# Antibody edits against a WGR domain-containing protein

The target is a WGR domain-containing protein from Enterobacterales.

Target sequence: MPRFEKGTRFYTLTLEQDLLGDWVVVTVYGRTGSSLGQVRIHAFPDKGEAQRYFDAECVRRLKRGYLSASS

Starting antibody Fv, numbered sequentially along each chain: VH: DVKLVESGGGLVKPGGSLKLSCAASGFKGSGPLQSWVRQTPEKRLEWVAIILSRLGLTYYSDSVKGRFTISRDNAKNTLYLQMSSLKSEDTAMYYCTRDRYRRGGTFGFDYWGQGTSVTVSS VL: DIQMTQSPASLSASVGETVTITCRASGNIGNYLAWYQQKQGKSPQLLVYNANNLADGVPSRFSGSGSGTQYSLKINSLQPEDFGSYYCQHLYQFPYTFGGGTKLEIK

Predicted structure:
Amino acid sequence: MPRFEKGTRFYTLTLEQDLLGDWVVVTVYGRTGSSLGQVRIHAFPDKGEAQRYFDAECVRRLKRGYLSASS
Amino acid sequence: DVKLVESGGGLVKPGGSLKLSCAASGFKGSGPLQSWVRQTPEKRLEWVAIILSRLGLTYYSDSVKGRFTISRDNAKNTLYLQMSSLKSEDTAMYYCTRDRYRRGGTFGFDYWGQGTSVTVSS
Amino acid sequence: DIQMTQSPASLSASVGETVTITCRASGNIGNYLAWYQQKQGKSPQLLVYNANNLADGVPSRFSGSGSGTQYSLKINSLQPEDFGSYYCQHLYQFPYTFGGGTKLEIK
């Protein structure tokens, strides 16, 4: 599960199936050591679309100056 | 068809501990979010804690941080709330919740159990 | 933390009337807002998600609206089964705070 960091900010995401079998990308934005955070969930009818969204989000984080961290 | 069932509530003295359980049945999985919400005797709803299923991240309200621990057992499809250093302010009906999100990138707490009652009193 | 101010705290109305319940957020919540109904002795049930979308099985006489910091739940043509308590909740960021609730009673 990838994790991206920029200063104290982190962004992490996963691709999983929901309660009813739809494919979802779950994203979390936050600051390390803080109780503040946001969760966003994006649902897709098939895995291919979800995977493309997931991959695009990873590329976008790197373009915005986040560094990949071990996950 | 789907069901959440809380258990483990009771009467406890201040400073005591309880462990709440939430058994889930009829779901195909755990979903992205699992949460505890409580309702006080004054009927106020207070969000308590959340666990992000696959990421394993946990978040707590300030009122319980450091005293409560949310956890889950995937094999049993069970959510837990370990409560320690209980105070009279923790007296409430405790509900477990799960989200069902929809296309369009949003969610709400769709599924609630029936609740388990916790009373903290001398 | 973002606080939710819900009004009115209680409301009396007759079957067939239209009522509106409001929630104000202390900061912009980007339509990450839910409405719940709680009938006497029961758990809350989701009515509205994302400010204006009805949950499955919710009658079309319910509607949610608003944006930014101001949100409303409207119930057209009240039915006997609509009496109970209503709560808003934001899900914009942790903590996911609730409004204080509105008790809707039969007149």
């Amino acid at each position: 599960m990838p994790r991206f960091e920029k200063g104290t900010r982190f962004y992490t995401l996963t691709l999983e199936q929901d309660l009813l079998g739809d494919w979802v990308v779950v994203t979390v934005y936050g600051r390390t050591g803080s109780s503040l955070g946001q969760v966003r969930i994006h649902a897709f009818p098939d895995k291919g679309e979800a995977q493309r969204y997931f991959d695009a989000e990873c590329v976008r984080r790197l373009k915005r100056g986040y560094l990949s961290a071990s996950s | 068809d789907v069901k959440l069932v809380e258990s483990g509530g009771g009467l406890v003295k201040p400073g005591g501990s309880l462990k709440l359980s939430c058994a889930a049945s009829g779901f195909k999985g755990s979903g992205p979010l699992q949460s505890w919400v409580r309702q006080t005797p004054e009927k106020r709803l207070e969000w308590v804690a959340i666990i992000l299923s696959r990421l394993g991240l946990t978040y707590y309200s300030d009122s319980v941080k450091g005293r409560f621990t949310i956890s889950r057992d995937n094999a049993k499809n069970t959510l837990y709330l370990q409560m320690s250093s209980l105070k009279s302010e923790d007296t409430a009906m405790y509900y477990c919740t799960r989200d069902r999100y929809r296309r369009g990138g949003t969610f709400g707490f769709d599924y609630w159990g029936q609740g388990t009652s916790v009373t903290v009193s001398s | 933390d973002i606080q939710m101010t819900q009004s009115p705290a209680s409301l009396s109305a007759s079957v067939g009337e239209t009522v509106t319940i409001t929630c104000r957020a202390s900061g912009n919540i980007g339509n990450y807002l839910a409405w719940y109904q709680q009938k006497q002795g029961k758990s809350p049930q989701l009515l509205v998600y994302n400010a204006n979308n009805l949950a499955d099985g919710v009658p079309s006489r319910f509607s949610g609206s608003g944006s930014g910091t101001q949100y409303s739940l409207k119930i057209n043509s009240l039915q006997p089964e609509d009496f109970g308590s209503y709560y808003c909740q934001h899900l914009y960021q942790f903590p996911y705070t609730f409004g204080g609730g509105t008790k809707l009673e039969i007149k």

Every structure here is computed, and every gain, loss or neutral effect is an estimate rather than a measurement.

## CDR-H2 and the target's strands

The first mutant combines heavy-chain Leu52Phe, Leu55Met and Arg98Val with light-chain Phe94Tyr, and is predicted to be very harmful. In the starting design, heavy-chain Leu52 rests on target Val28 and Val39, Leu55 on target Met1, Thr12 and Thr14, and Arg98 on target Leu19. Light-chain Phe94 covers target Gly37 and Val39. The mutant cannot be placed reliably, so no single edit can be blamed.

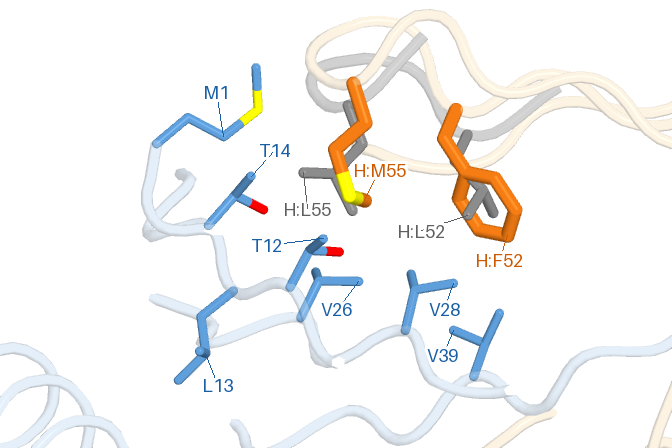
Heavy-chain Leu55Met and Leu52Phe near target Thr14, Val28 and Val39, with old side chains gray, new ones orange and target residues blue. Each close-up shows one of several predicted models, with close polar atoms joined by dashes; the description keeps to bonds found in a majority of the models.

Heavy-chain Gly29Pro, Leu55Ser, Tyr59Phe and Gly105Lys are also predicted to be very harmful together. Of the replaced residues, only Leu55 has substantial target contact. A small polar serine might give up that packing, and replacing glycines might strain the loops, but there is no dependable pose to check. The start remains the working design.

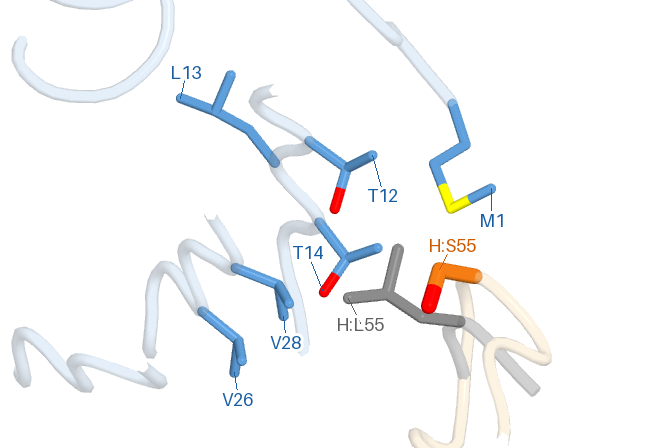
Heavy-chain Leu55Ser near target Met1, Thr12 and Thr14.

## The strand around target Ile41 and its neighbours

Heavy-chain Phe107Tyr, in CDR-H3, is predicted to be helpful. The phenylalanine has no consistent target contact, whereas the tyrosine lies against target Arg40 and hydrogen-bonds to the backbone of target Ile41. Engaging this strand plausibly outweighs the loss of packing between heavy-chain Tyr101 and target Asp18. The edit enters the working design.

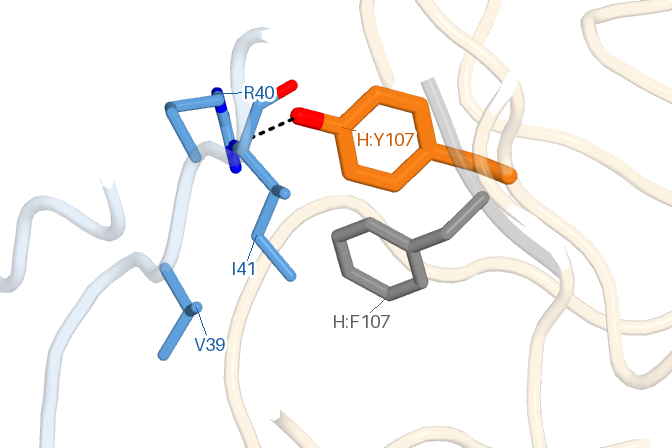
Heavy-chain Phe107Tyr beside target Arg40 and Ile41.

The next mutant carries heavy-chain Ser30Pro, Leu52Val, Arg54Lys and Tyr101Phe, a set predicted to be helpful. Heavy-chain Lys54 keeps the arginine's hydrogen bond to the target Leu15 backbone and stays against target Met1 and Glu16, where a positive charge suits the acid, but loses target Thr14. Heavy-chain Phe101 still packs on target Ile41, and position 30 still only grazes target Leu19. Heavy-chain Val52 loosens its hold on target Val39, and light-chain Tyr92 loses its hydrogen bond to target Gln38. These contacts do not explain the gain. All four edits are carried forward.

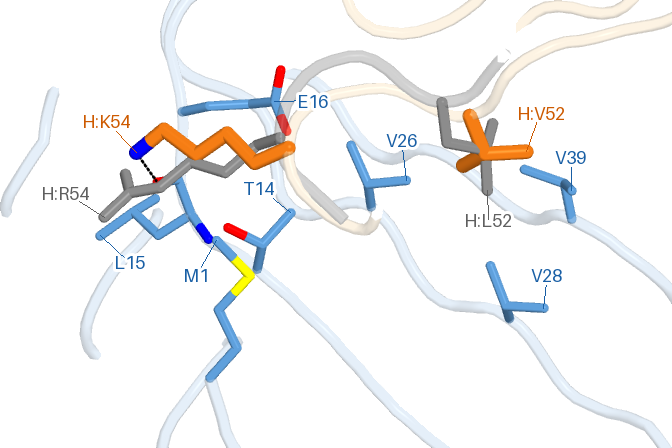
Heavy-chain Arg54Lys and Leu52Val near target Leu15, Glu16 and Val39.

Heavy-chain Ser53Ile is predicted to be harmless, with no benefit. The serine brushes target Thr14, Glu16 and Val26, while the isoleucine finds no stable partner, and neighbouring heavy-chain Lys54 loses its bond to target Leu15. Extra hydrophobic bulk seems to buy nothing, and Ser53 stays.

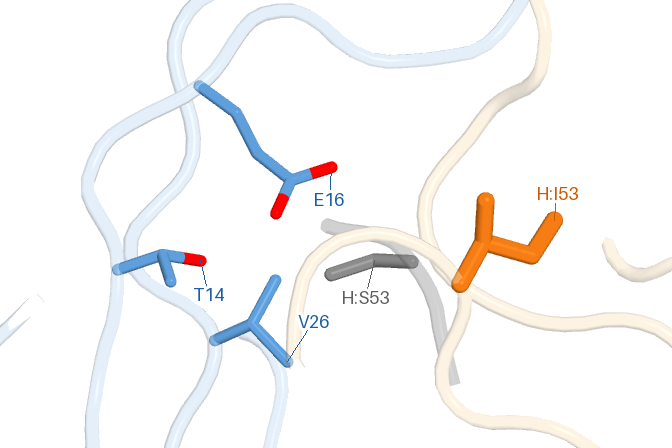
Heavy-chain Ser53Ile near target Thr14, Glu16 and Val26.

## The target's Leu19 loop and the surrounding surface

Together, heavy-chain Phe27Trp, Lys28Phe, Tyr107Gln and Tyr111Ile are predicted to be harmful. Heavy-chain Phe27 and Tyr111 both press on target Leu19, and neither replacement does. Heavy-chain Phe28 reaches that leucine, but lacks the lysine's backbone hydrogen bond to it and its packing on target Leu20 and Gly21. Heavy-chain Gln107 gives up the tyrosine's hold on target Arg40 and Ile41. Heavy-chain Pro32 and Lys54 also lose contacts, although Arg103 gains one with target Asp22. Uncovering the greasy leucine loop is one likely cost, and the set is dropped.

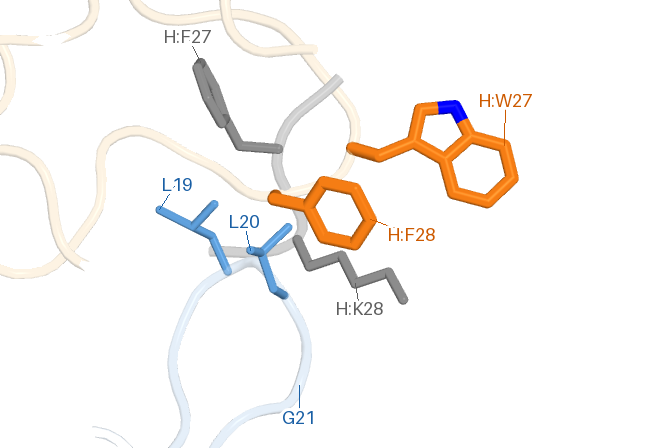
Heavy-chain Lys28Phe and Phe27Trp beside target Leu19, Leu20 and Gly21.

Pairing heavy-chain Arg100His with Tyr107Phe is predicted to be helpful. The arginine packs only on target Leu20, while the histidine ring covers target Leu19 too. The restored heavy-chain Phe107 loses the hydrogen bond to target Ile41 but now packs on target Arg40, suggesting that the ring can serve without the hydroxyl. Heavy-chain Tyr59 slips off target Ser35. Better coverage of the leucines may drive the gain, though neither edit is tested alone in this setting. The pair joins the working design.

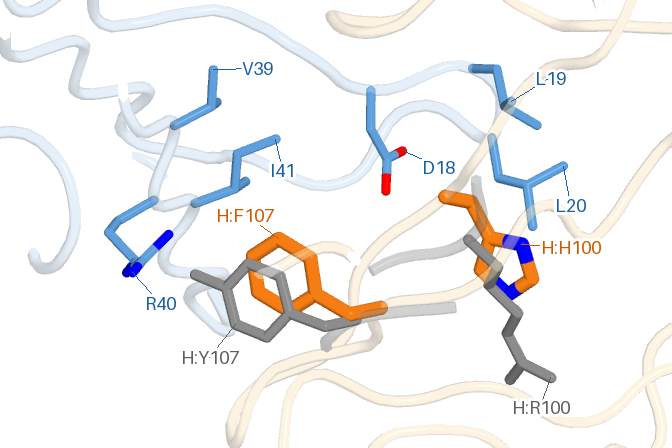
Heavy-chain Tyr107Phe and Arg100His near target Leu19, Leu20 and Arg40.

Heavy-chain Ser53Gly is predicted to be neutral. In the working design the serine now packs on target Val26, and glycine only skims that residue and target Glu16. The serine's packing appears dispensable, but removing it gains nothing, so Ser53 remains.

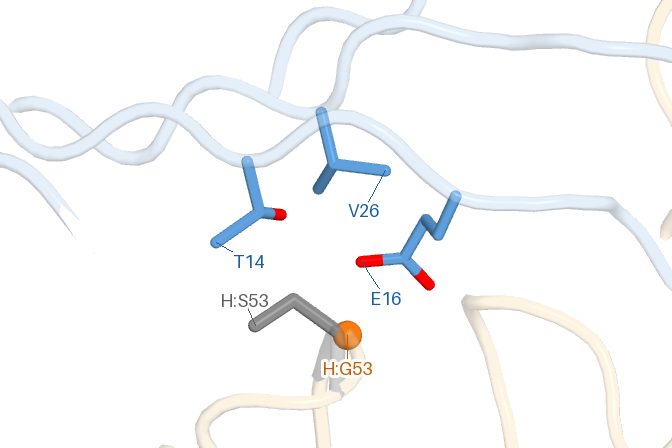
Heavy-chain Ser53Gly near target Glu16 and Val26.

With heavy-chain Gly29Lys and Val52Ile, the combined change is predicted to be harmless. Where the glycine hardly meets target Leu19, the lysine forms a backbone hydrogen bond with it and packs on target Gln17. The isoleucine keeps target Val39 and extends to target Val28, and heavy-chain Leu33 and Tyr59 add contacts. Meanwhile, heavy-chain Lys28, Ser53 and Lys54 lose contacts with target Gly21, Val26 and Glu16, respectively. Gains and losses may cancel, and neither edit is kept.

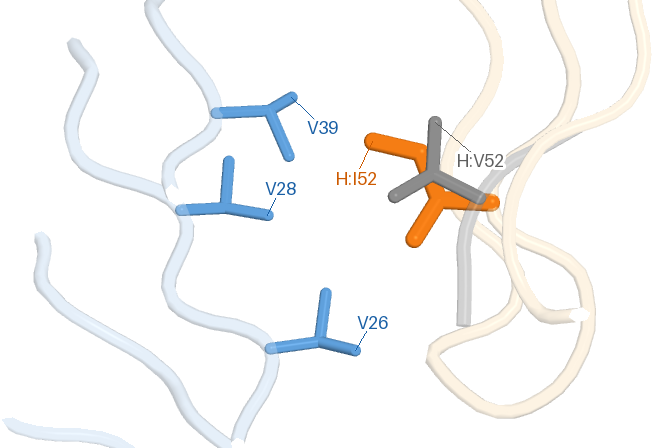
Heavy-chain Val52Ile near target Val26, Val28 and Val39.

Alone, heavy-chain Gly29Lys is again predicted to be neutral. It makes the same new contacts with target Gln17 and Leu19, this time without losses elsewhere. Added contacts evidently need not improve a design, and Gly29 stays.

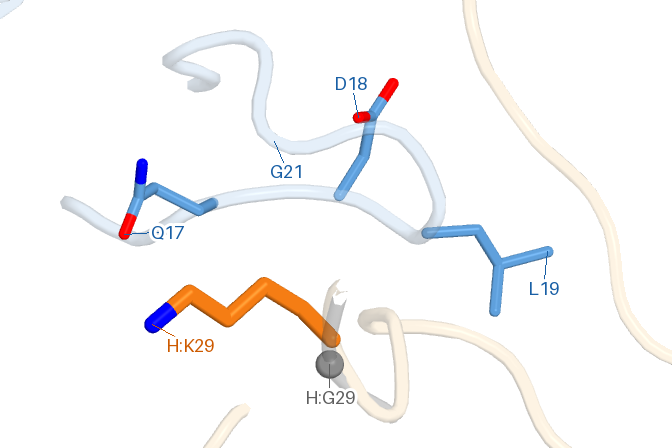
Heavy-chain Gly29Lys beside target Gln17 and Leu19.

Restoring two starting residues through heavy-chain His100Arg and Phe101Tyr is predicted to be harmful. The arginine keeps target Leu20 but lets go of target Leu19. The tyrosine spreads over target Val24, Ile41, His42 and Ala43 and hydrogen-bonds to the backbones of Ile41 and Ala43, but loses the phenylalanine's backbone bond to target Asp18. Heavy-chain Lys28 also leaves target Gly21. The hold on the leucine loop may be worth more than these new strand contacts, so the working design keeps His100 and Phe101.

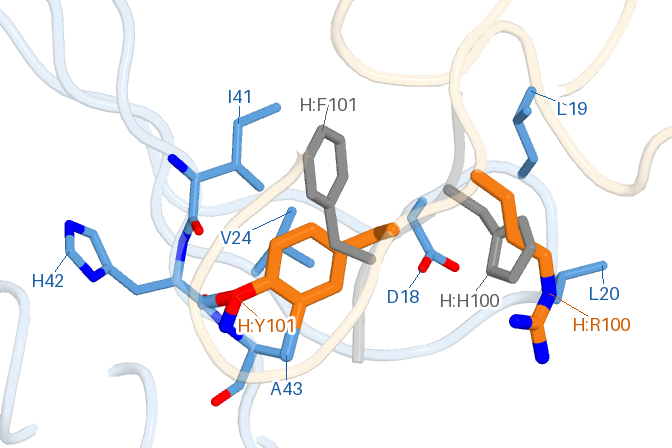
Heavy-chain Phe101Tyr and His100Arg near target Asp18, Leu19, Ile41 and Ala43.

A mutant with heavy-chain Pro30Asp, Tyr59Phe and Tyr111Arg plus light-chain Gln93Ala is predicted to be very harmful. Heavy-chain position 30 and light-chain position 93 remain marginal, and heavy-chain Phe59 retains the tyrosine's packing on target Val28. However, heavy-chain Arg111 does not replace the ring on target Leu19, and heavy-chain Lys28 loses its hold on target Leu19, Leu20 and Gly21. New packing by heavy-chain Leu33, Val52 and Leu55 on target Val39 or Val28 apparently cannot compensate. The mutant is set aside.

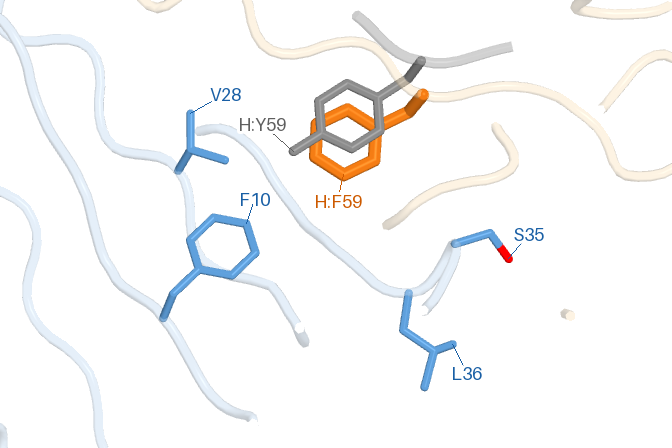
Heavy-chain Tyr59Phe near target Phe10, Val28 and Ser35.

## The hydrophobic strand face and its edges

Heavy-chain Phe101Val with Arg102Thr is predicted to be harmless. The valine loses the backbone bond to target Asp18 but keeps target Ile41 and adds target Val24. Heavy-chain position 102 only grazes target Ala43 either way, while heavy-chain Arg103 settles against it. A smaller hydrophobic residue seems adequate at heavy-chain 101, but the working design is unchanged.

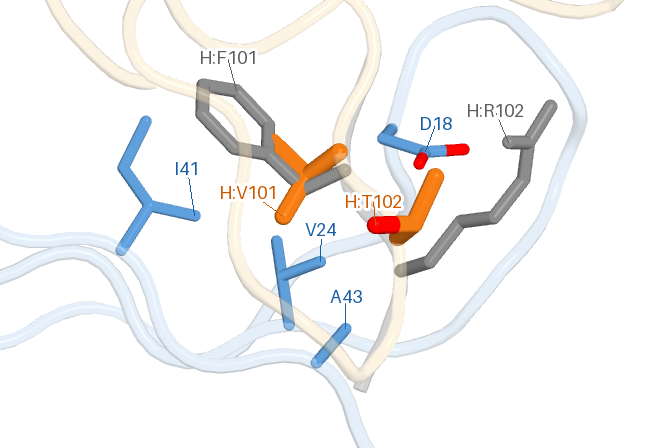
Heavy-chain Phe101Val and Arg102Thr near target Val24, Ile41 and Ala43.

The single edit heavy-chain Ser53Asn is predicted to be very harmful. Asparagine loses the serine's contact with target Val26. Farther away, heavy-chain Lys28 releases target Leu19, Leu20 and Gly21, while heavy-chain Leu33, Val52 and Leu55 gain packing on the target's valines. Since glycine and isoleucine are both tolerated, neither size nor the lost local contact accounts for the result. Asparagine may instead shift how the antibody sits, at the leucine loop's expense. Ser53 is retained.

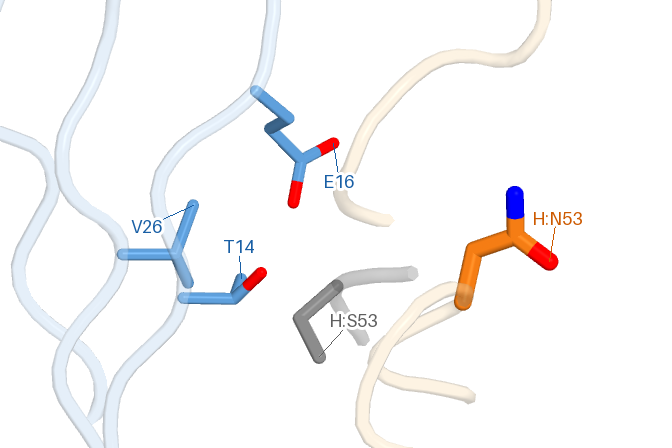
Heavy-chain Ser53Asn near target Thr14, Glu16 and Val26.

Heavy-chain Gly31Asn, Leu33Phe, Val52Glu and Phe101Leu form a mutant that is predicted to be very harmful. In the working design, heavy-chain Gly31 skirts target residues 16 to 19, Leu33 and Phe101 flank target Ile41, and Val52 meets target Val39. Crowding, or a charge against that valine, could be responsible, but no trustworthy pose emerges to tell. None of the edits is kept.

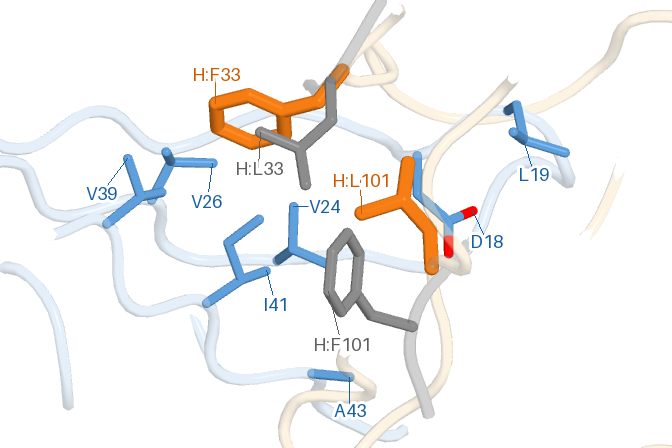
Heavy-chain Leu33Phe and Phe101Leu, laid onto the working design's pose, near target Val24, Val39 and Ile41.

Combining heavy-chain Tyr111Ile with light-chain Tyr92Gln is predicted to be very harmful. The glutamine keeps the backbone hydrogen bond to target Arg40 and adds a side-chain one, while heavy-chain Ser53 gains a bond to target Glu16. The isoleucine, however, loses the tyrosine's contact with target Leu19, and heavy-chain Lys28 detaches from target Leu19 and Leu20. Heavy-chain Leu33 replaces Val52 against target Val39. Again the leucine loop looks like the costly loss, and the pair is rejected.

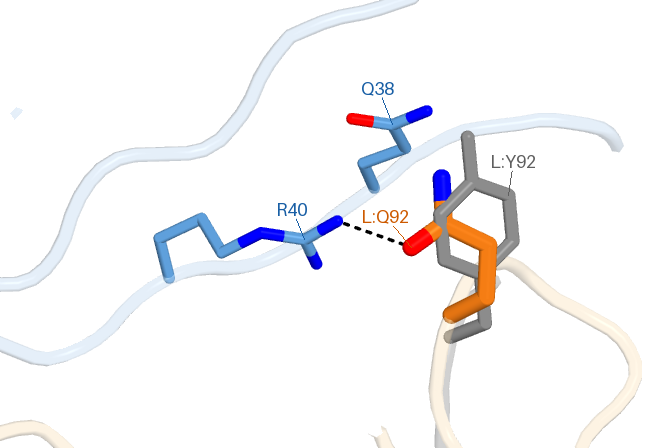
Light-chain Tyr92Gln beside target Gln38 and Arg40.

## The whole interface

The best design differs from the start by heavy-chain Ser30Pro, Leu52Val, Arg54Lys, Arg100His and Tyr101Phe. It is predicted to be far better than the start, with moderate confidence in the modelled interface.

Final sequences: VH: DVKLVESGGGLVKPGGSLKLSCAASGFKGPGPLQSWVRQTPEKRLEWVAIIVSKLGLTYYSDSVKGRFTISRDNAKNTLYLQMSSLKSEDTAMYYCTRDHFRRGGTFGFDYWGQGTSVTVSS VL: DIQMTQSPASLSASVGETVTITCRASGNIGNYLAWYQQKQGKSPQLLVYNANNLADGVPSRFSGSGSGTQYSLKINSLQPEDFGSYYCQHLYQFPYTFGGGTKLEIK

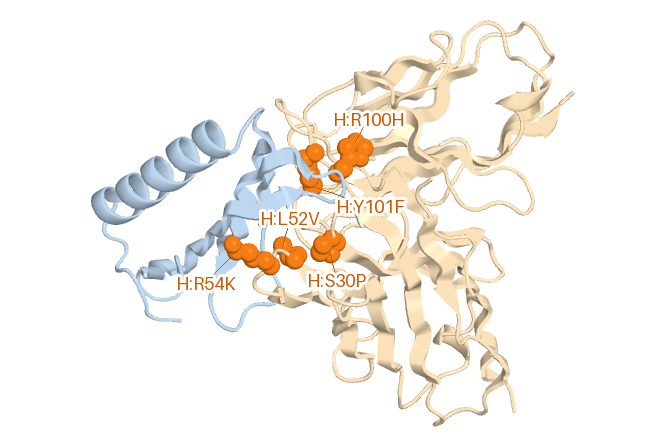
The final complex, with the target pale blue, the binder pale orange and side chains that differ from the start shown as orange spheres.

Above all, the predictions favor enclosing target Leu19 and Leu20. That means rings at heavy-chain 27, 100 and 111, packing from heavy-chain Arg98, and the backbone hydrogen bond from heavy-chain Lys28. Every mutant that replaces heavy-chain Tyr111 fares worse, although each carries other edits too.

On the strands, they favor hydrophobic side chains at heavy-chain 32, 33 and 101 around target Ile41, a modest aliphatic one at heavy-chain 52 against target Val39, and leucines at heavy-chain 55 and 57 over target Thr14 and Val28. At the edges, heavy-chain Lys54 complements target Glu16, heavy-chain Phe107 and light-chain Tyr32 lay rings against target Arg40, and light-chain Tyr92 and Phe94 hydrogen-bond through their backbones to target Arg40 and Gly37.

The predictions argue against asparagine at heavy-chain 53 and, less directly, against replacing heavy-chain Leu55 or putting a ring or a charge at heavy-chain 52. Extra hydrogen bonds or strand packing are not expected to make up for a looser hold on the target's leucine loop.